The target is a DUF1599 domain-containing protein.

Target sequence: MDFKTIDTALTDLMERKNKAYGNAYKDNYEAFGTTYAAIEVFNKVNRIKTLVKNPDISDNGEHLFDSFVDLRNYAELAIKEMIERKEVPTDVLAKYKIETE

Starting minibinder sequence: SLEALRKSRKDNLDFLRGILALLQAHLKKFTDEGASKELVDVLKNAVAYLKDSIKRVQKAKSVDEIDDIVVGAMQHLLRKIVGYTERQRQ

Computed backbone of the complex, before any changes:
């Protein structure tokens, strides 16, 4: 299993969910900016901490793996909004070789 | 231990004050841009909630109490953001 196979699968899932929910992340980011992005990431990290402390995975039906998937996806959503809204200085963006239009 | 409590308090106050600064900047931006009364009020209430959370962390007597306050604040802010944007979509 390579990283690109994992990335493709998780990105496809994230895009389907985002379409189904009317692009809710974009609306939340529009209203509250990086404050919203930081809060989402904080809550996912806190969820992971809770699940690690309580290894009984049946208490809410959510597996630790799901929380890592959520964390990865919320980080990518934040990155996408920052790029699209031109919130990243050009020299910073260039370090990652991400092509924008 | 008292050292652990002092470190927890300092680290979490630094975090909450950072979030507060971002939130206050966002409130100022939208107020200056003439955003709706509803959006400005949601932001004002979020600022007030976070200021109260900071005061509660300053007075907290244990690491667990500090953790509960900070987690509760982040969950509260998230609920208010999502609630506002859901109302806008309806």
């Amino acid at each position: 299993m390579d990283f690109k196979t994992i990335d493709t699968a998780l990105t496809d899932l994230m895009e389907r969910k985002n379409k189904a929910y009317g692009n809710a992340y974009k609306d939340n980011y529009e209203a509250f900016g990086t404050t919203y992005a930081a809060i989402e990431v904080f809550n996912k990290v806190n969820r992971i901490k809770t699940l690690v402390k309580n290894p009984d995975i049946s208490d809410n039906g959510e597996h630790l793996f799901d929380s890592f998937v959520d964390l990865r996806n919320y980080a990518e959503l934040a990155i996408k909004e920052m790029i699209e809204r031109k919130e990243v200085p050009t020299d910073v963006l260039a370090k990652y070789k991400i092509e924008t239009e | 231990s008292l050292e652990a409590l002092r470190k927890s308090r300092k680290d979490n106050l630094d975090f909450l004050r950072g979030i507060l600064a971002l939130l206050q900047a966002h409130l100022k931006k939208f107020t200056d841009e003439g955003a709706s009364k509803e959006l400005v009020d949601v932001l004002k209430n979020a600022v007030a909630y976070l200021k109260d959370s900071i005061k509660r962390v300053q007075k907290a007597k244990s690491v667990d109490e500090i953790d509960d306050i900070v987690v509760g604040a982040m969950q509260h802010l998230l609920r208010k953001i999502v609630g506002y944007t859901e109302r806008q979509r309806q």

All structures and outcomes are computed rather than measured, with each mutation judged by how a predicted model of the interface scores.

## Step 1: L43V, I81H and Y84K

In the starting binder, the first reference, L43 rests against target F32, I81 against target N28, F32 and Y36, and Y84 against target A31. Together, L43V, I81H and Y84K are predicted to destabilize the complex. The variant cannot be placed reliably on the target. Reduced hydrophobic cover around target F32 is a plausible cause, though no single mutation can be blamed.

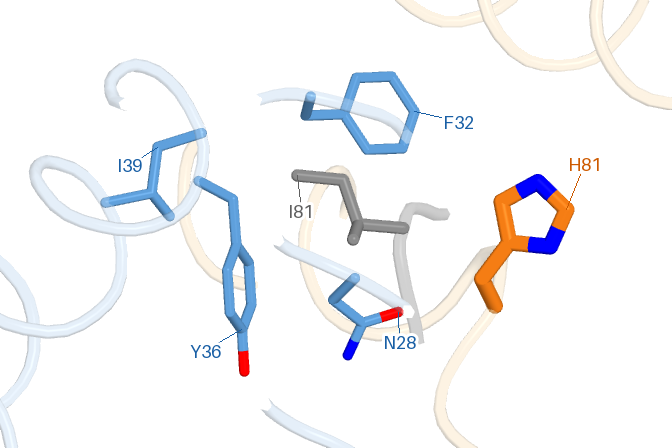
Binder I81H near target N28, F32, Y36 and I39, with the old side chain gray, the new one orange and target residues blue. In every panel, a dashed line is a polar contact in that particular model; some don't hold up in repeat predictions, and the text doesn't count them.

## Step 2: F15Y

F15Y adds a hydroxyl to a ring in binder helix 1 that contacts target F42. The mutation is predicted to be neutral. Tyrosine keeps the contact, suggesting that either aromatic ring serves here.

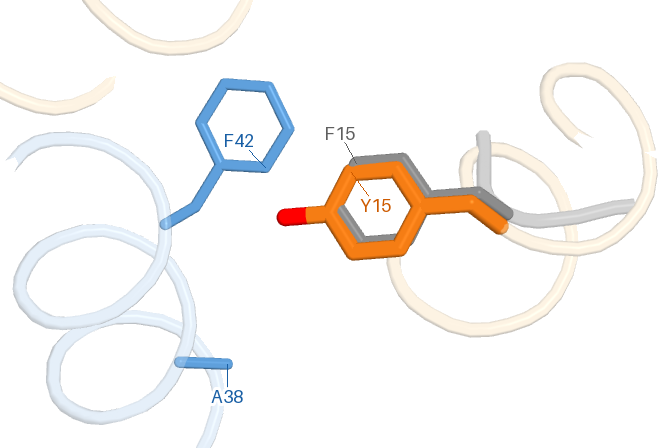
Binder F15Y beside target A38 and F42.

## Step 3: L22F, I81S and R89A

L22F enlarges a residue that grazes target T34 and T35, I81S shrinks the side chain facing target N28, F32 and Y36, and R89A removes an arginine that lies against target A24 and forms a salt bridge with D27. The variant scores far below the reference. No dependable binding geometry emerges, perhaps because helix 3 gives up a hydrophobic contact and a charge pair at once.

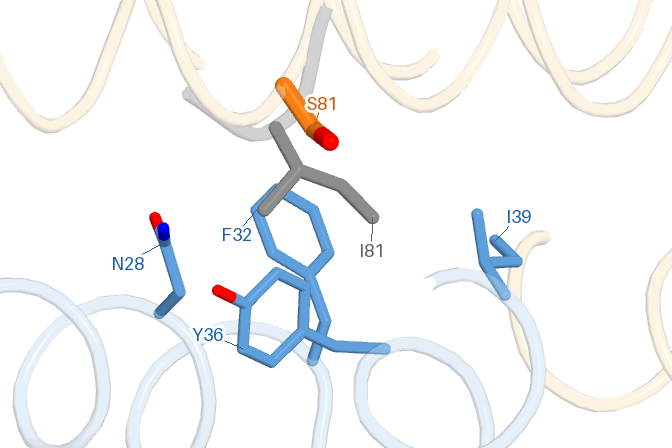
Binder I81S among target N28, F32, Y36 and I39.

## Step 4: L78G

Binder L78, in helix 3, lies across target Y36, I39 and E40, and L78G removes its side chain. The result scores level with the reference, which is retained. Glycine only brushes target I39, and binder H26 loses its contacts with target A31. The contacts do not explain why these losses are tolerated.

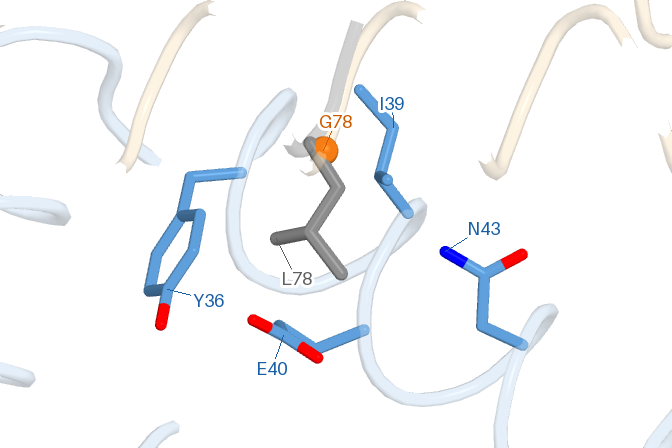
Binder L78G opposite target Y36, I39, E40 and N43.

## Step 5: Q75L, I81F and R89N

Q75L replaces a residue at the fringe of target N43, while I81F and R89N alter the positions facing target N28, F32 and Y36, and target A24 and D27, respectively. Affinity is expected to remain about the same, and the mutations are not kept. Binder F81 meets target F32, T35, Y36 and I39, N89 hydrogen-bonds to target D27, and L75 stays peripheral. Broader packing may offset the lost salt bridge, or each change may matter little.

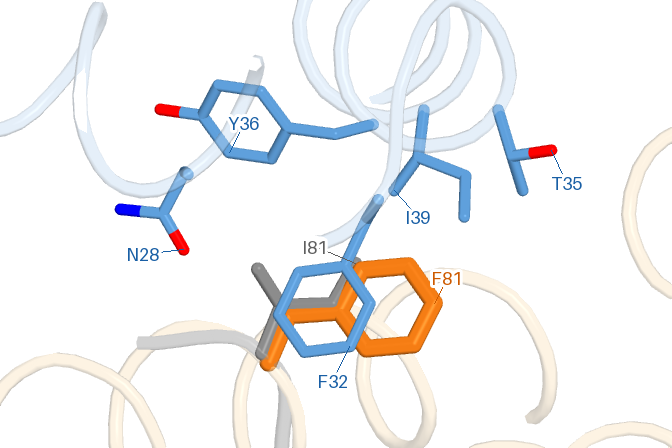
Binder I81F with target N28, F32, T35, Y36 and I39.

## Step 6: I19K, L43R and L77I

Binder I19 lightly touches target T35 and A38, L43 contacts target F32, and L77 contacts target I39. The combination of I19K, L43R and L77I is predicted to be deleterious. Its placement is too uncertain for contacts to be assigned. Burying positive charges at formerly hydrophobic positions could disturb either the interface or the binder's own helical packing.

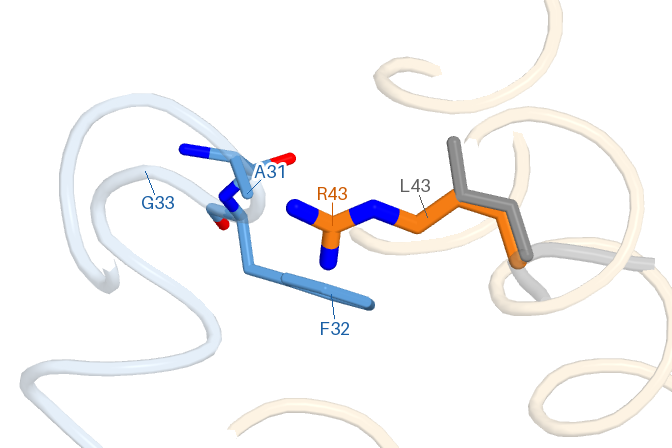
Binder L43R, superimposed on the reference pose, near target A31, F32 and G33.

## Step 7: F30H, L43Q and I81Y

F30H, L43Q and I81Y introduce polar groups where the binder touches, in turn, target A31, target F32, and the target patch of N28, F32 and Y36. The predicted effect is neutral, so the reference stands. Binder H30 hydrogen-bonds to the backbone of target A31, while H26 shifts from that residue to target G33. Binder Q43 and Y81 both still cover target F32, which may be why their polarity is tolerated.

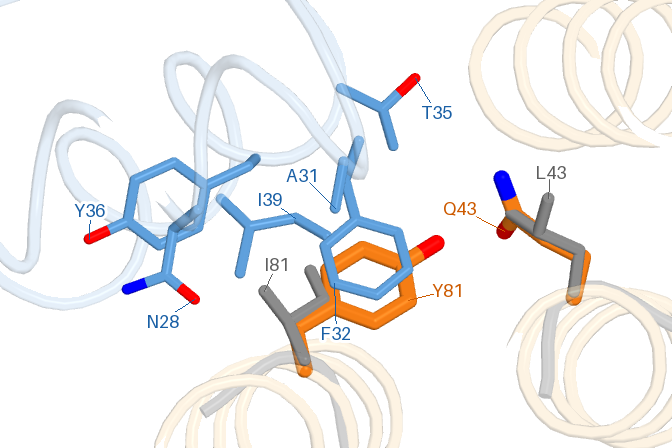
Binder I81Y and L43Q with target N28, A31, F32, T35, Y36 and I39.

## Step 8: I81M

I81M exchanges the branched isoleucine next to target N28, F32 and Y36 for a longer, unbranched side chain. This mutation is predicted to stabilize the complex, and the variant becomes the reference. Methionine keeps target F32 and Y36 and trades N28 for I39, although binder H26 loses its hold on target A31. A flexible nonpolar chain probably fits this hydrophobic patch well. Reaching target I39 may not be the whole explanation, since phenylalanine also does so in the neutral combination of step 5.

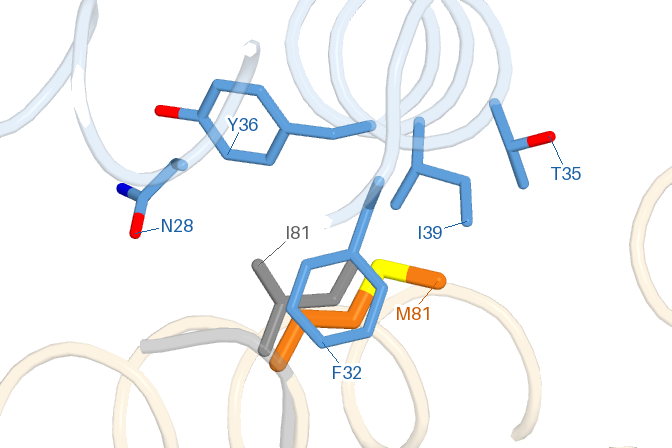
Binder I81M among target N28, F32, T35, Y36 and I39.

## Step 9: H26Q and V42L

In the new reference, binder H26 hydrogen-bonds to target T35, and V42 touches target F32. H26Q and V42L together are expected to enhance affinity, and both are carried forward. Binder Q26 lies against target F32 and hydrogen-bonds to its backbone, while L42 keeps the contact that valine makes. The glutamine amide may suit the exposed backbone at the end of this target helix, but its contribution is not isolated.

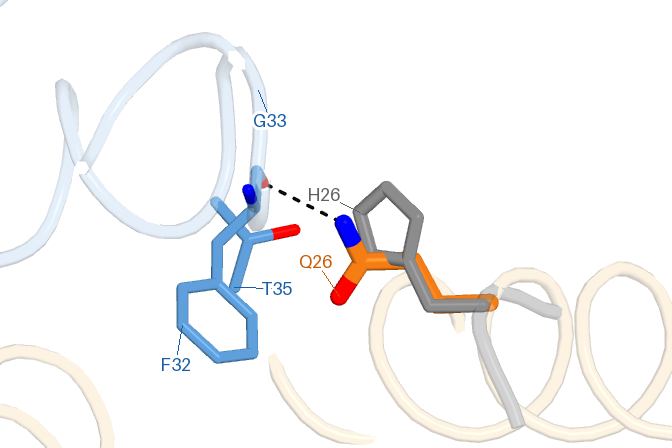
Binder H26Q beside target F32, G33 and T35.

## Step 10: L23A, F30K and L42V

L23A trims a side chain resting on target T35, F30K replaces a ring that now only skims target A31, and L42V restores valine beside target F32. The combination is predicted to be strongly beneficial and becomes the reference.

Binder K30 forms a salt bridge with target E30, hydrogen-bonds to its backbone and lies along target A31. The backbones of binder L22 and A23 hydrogen-bond to target T35, and Q26 moves its backbone-directed bond from target F32 to A31. Alanine plausibly lets helix 1 approach more closely while lysine supplies a complementary charge, though the gain belongs to the set as a whole.

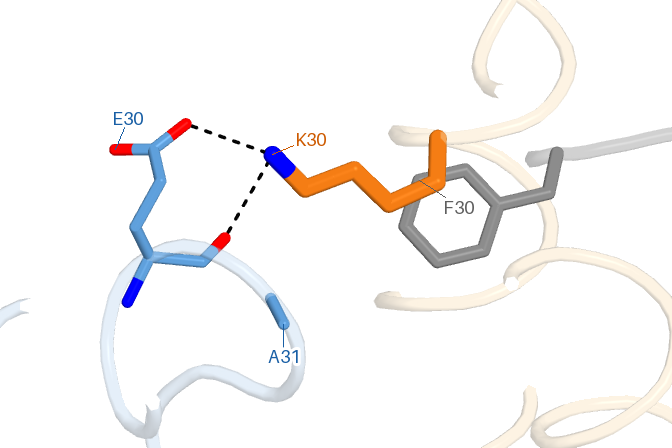
Binder F30K facing target E30 and A31.

## Step 11: A23R

A23R puts a long, charged side chain where the binder backbone hydrogen-bonds to target T35. A large reduction in affinity is expected. Arginine itself touches and hydrogen-bonds to target T35, but the backbone bonds from binder positions 22 and 23 disappear, as does the packing of L22 on target T35 and of Q26 on target A31. This single mutation supports the inference that position 23 needs to be small for the helix to sit close.

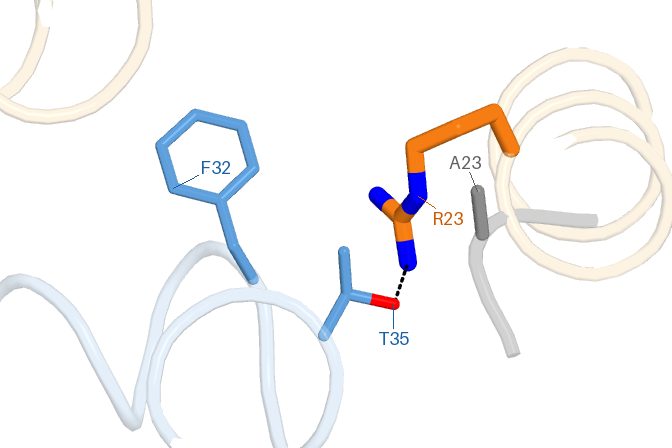
Binder A23R near target F32 and T35.

## Step 12: Q26T and Y84V

Q26T shortens the residue that contacts target A31 and F32 and bonds to the A31 backbone, and Y84V removes a ring now lying against target F32. The pair scores below the reference. Both new residues still touch target F32, but binder T26 hydrogen-bonds to target T35 instead of A31. Threonine may be too short to reach the helix end, and the smaller valine may also contribute.

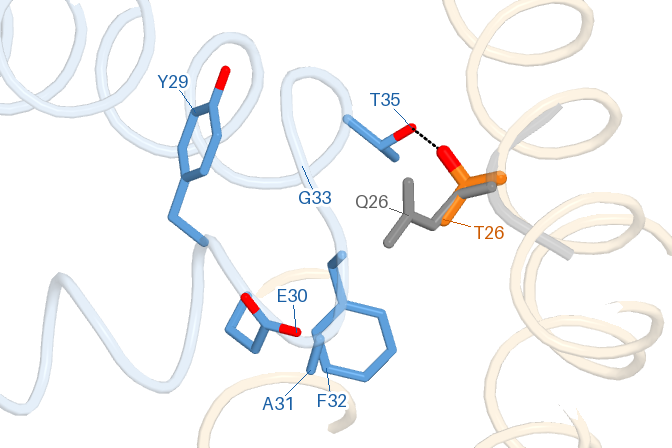
Binder Q26T with target Y29, E30, A31, F32, G33 and T35.

## Step 13: V42Y

V42Y places an aromatic ring at a helix 2 position that touches target F32. Predicted stability is essentially unchanged, and valine stays in the reference. Tyrosine preserves the contact, and binder Y84 gains one with target A31. Valine, leucine and tyrosine all reach target F32, so this position appears permissive in size.

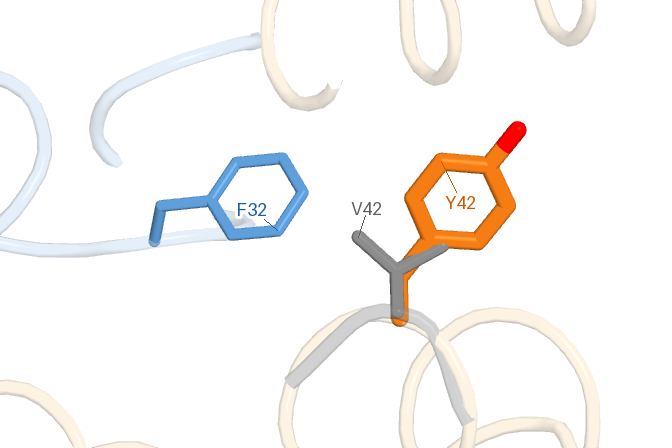
Binder V42Y next to target F32.

## Step 14: M74H

Binder M74 sits against target I39 and F42, and its backbone hydrogen-bonds to target N43. M74H is predicted to destabilize the complex. Histidine retains both hydrophobic neighbors, but the hydrogen bond is lost and binder V71 parts from target F42. A rigid, polar ring probably conforms to this nonpolar surface less well than methionine.

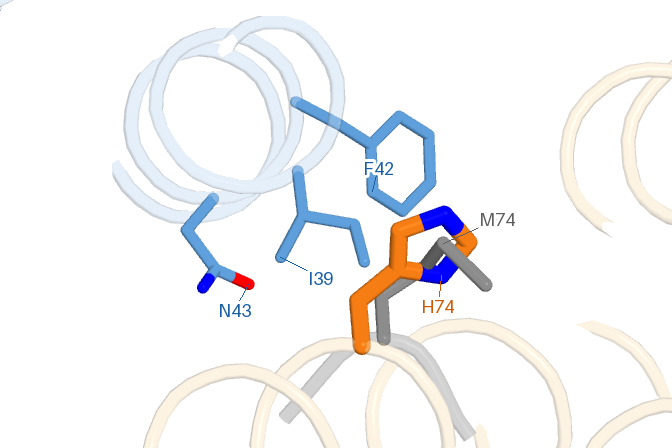
Binder M74H opposite target I39, F42 and N43.

## Step 15: L39R, M74E and Y84W

L39R adds a charge where helix 2 meets target A31 and F32, M74E adds another beside target I39, F42 and N43, and Y84W enlarges a ring on target F32. Together they are predicted to be strongly deleterious. Binder R39 leaves target F32 and scarcely reaches A31, while E74 loses target I39 and N43, keeps F42 and hydrogen-bonds to N46. Binder W84 covers target A31 and F32. Charges at hydrophobic contacts are the likeliest cause, consistent with step 14, although the effects cannot be separated.

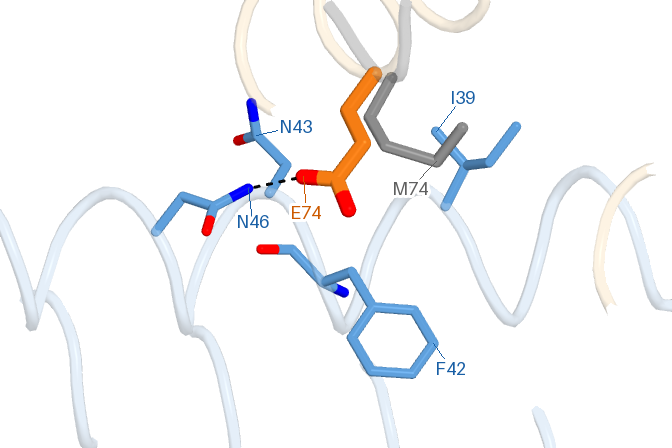
Binder M74E with target I39, F42, N43 and N46.

## Step 16: L39E, L77A and R89Q

L39E makes the contact with target A31 and F32 acidic, L77A shortens a leucine on target I39, and R89Q neutralizes the arginine that engages target A24 and D27. These mutations are expected to reduce affinity. Binder E39 keeps only target A31, A77 hardly reaches target I39, and Q89 replaces the salt bridge to target D27 with a hydrogen bond. Because the bridge is also absent in the neutral step 5, lost hydrophobic packing may matter more.

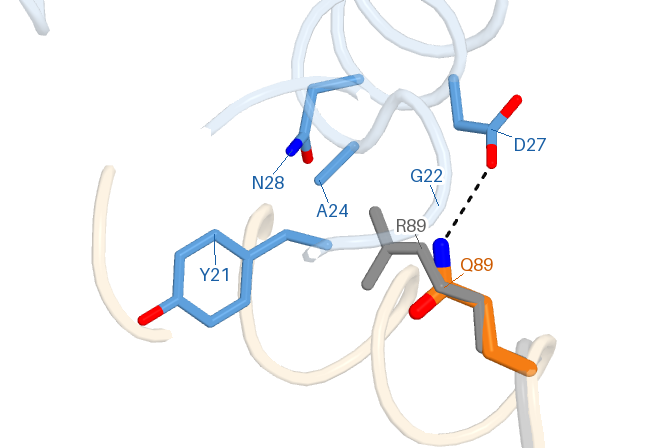
Binder R89Q near target Y21, G22, A24, D27 and N28.

## What the predictions favor

The best design is the reference from step 10, which carries L23A, H26Q, F30K and I81M. It scores far above the starting binder, and its interface is predicted with confidence.

Final sequence: SLEALRKSRKDNLDFLRGILALAQAQLKKKTDEGASKELVDVLKNAVAYLKDSIKRVQKAKSVDEIDDIVVGAMQHLLRKMVGYTERQRQ

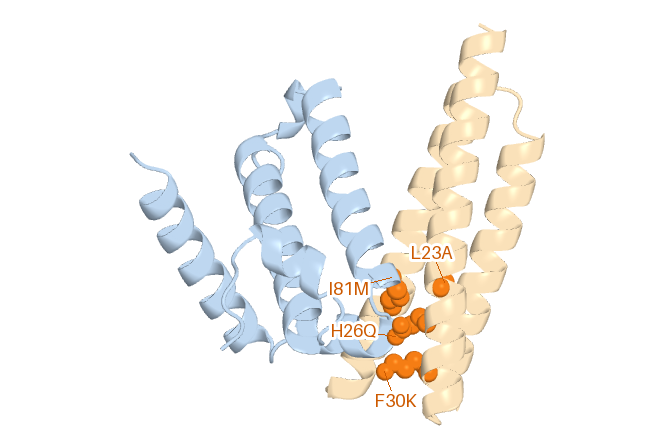
The final complex, with the target pale blue, the binder pale orange and side chains that differ from the start as orange spheres.

The predictions favor a hydrophobic binder face over target F32, Y36, I39 and F42. Methionine is preferred to isoleucine at binder position 81 and to histidine at 74, with leucines at 39, 43 and 77 making the surrounding contacts. Along helix 1, they favor a small residue at 23 beside target T35, glutamine at 26 to reach the backbone of target A31, and lysine at 30 to pair with target E30, although the last two rest on combined mutations. Binder positions 15 and 42 accept tyrosine, and 78 tolerates even glycine.

The changes to avoid, by the same predictions, are a bulky, charged residue at binder position 23 and a polar one at 74. Less directly, the combined mutations argue against charges at binder positions 19, 39 and 43, and against serine or histidine at 81.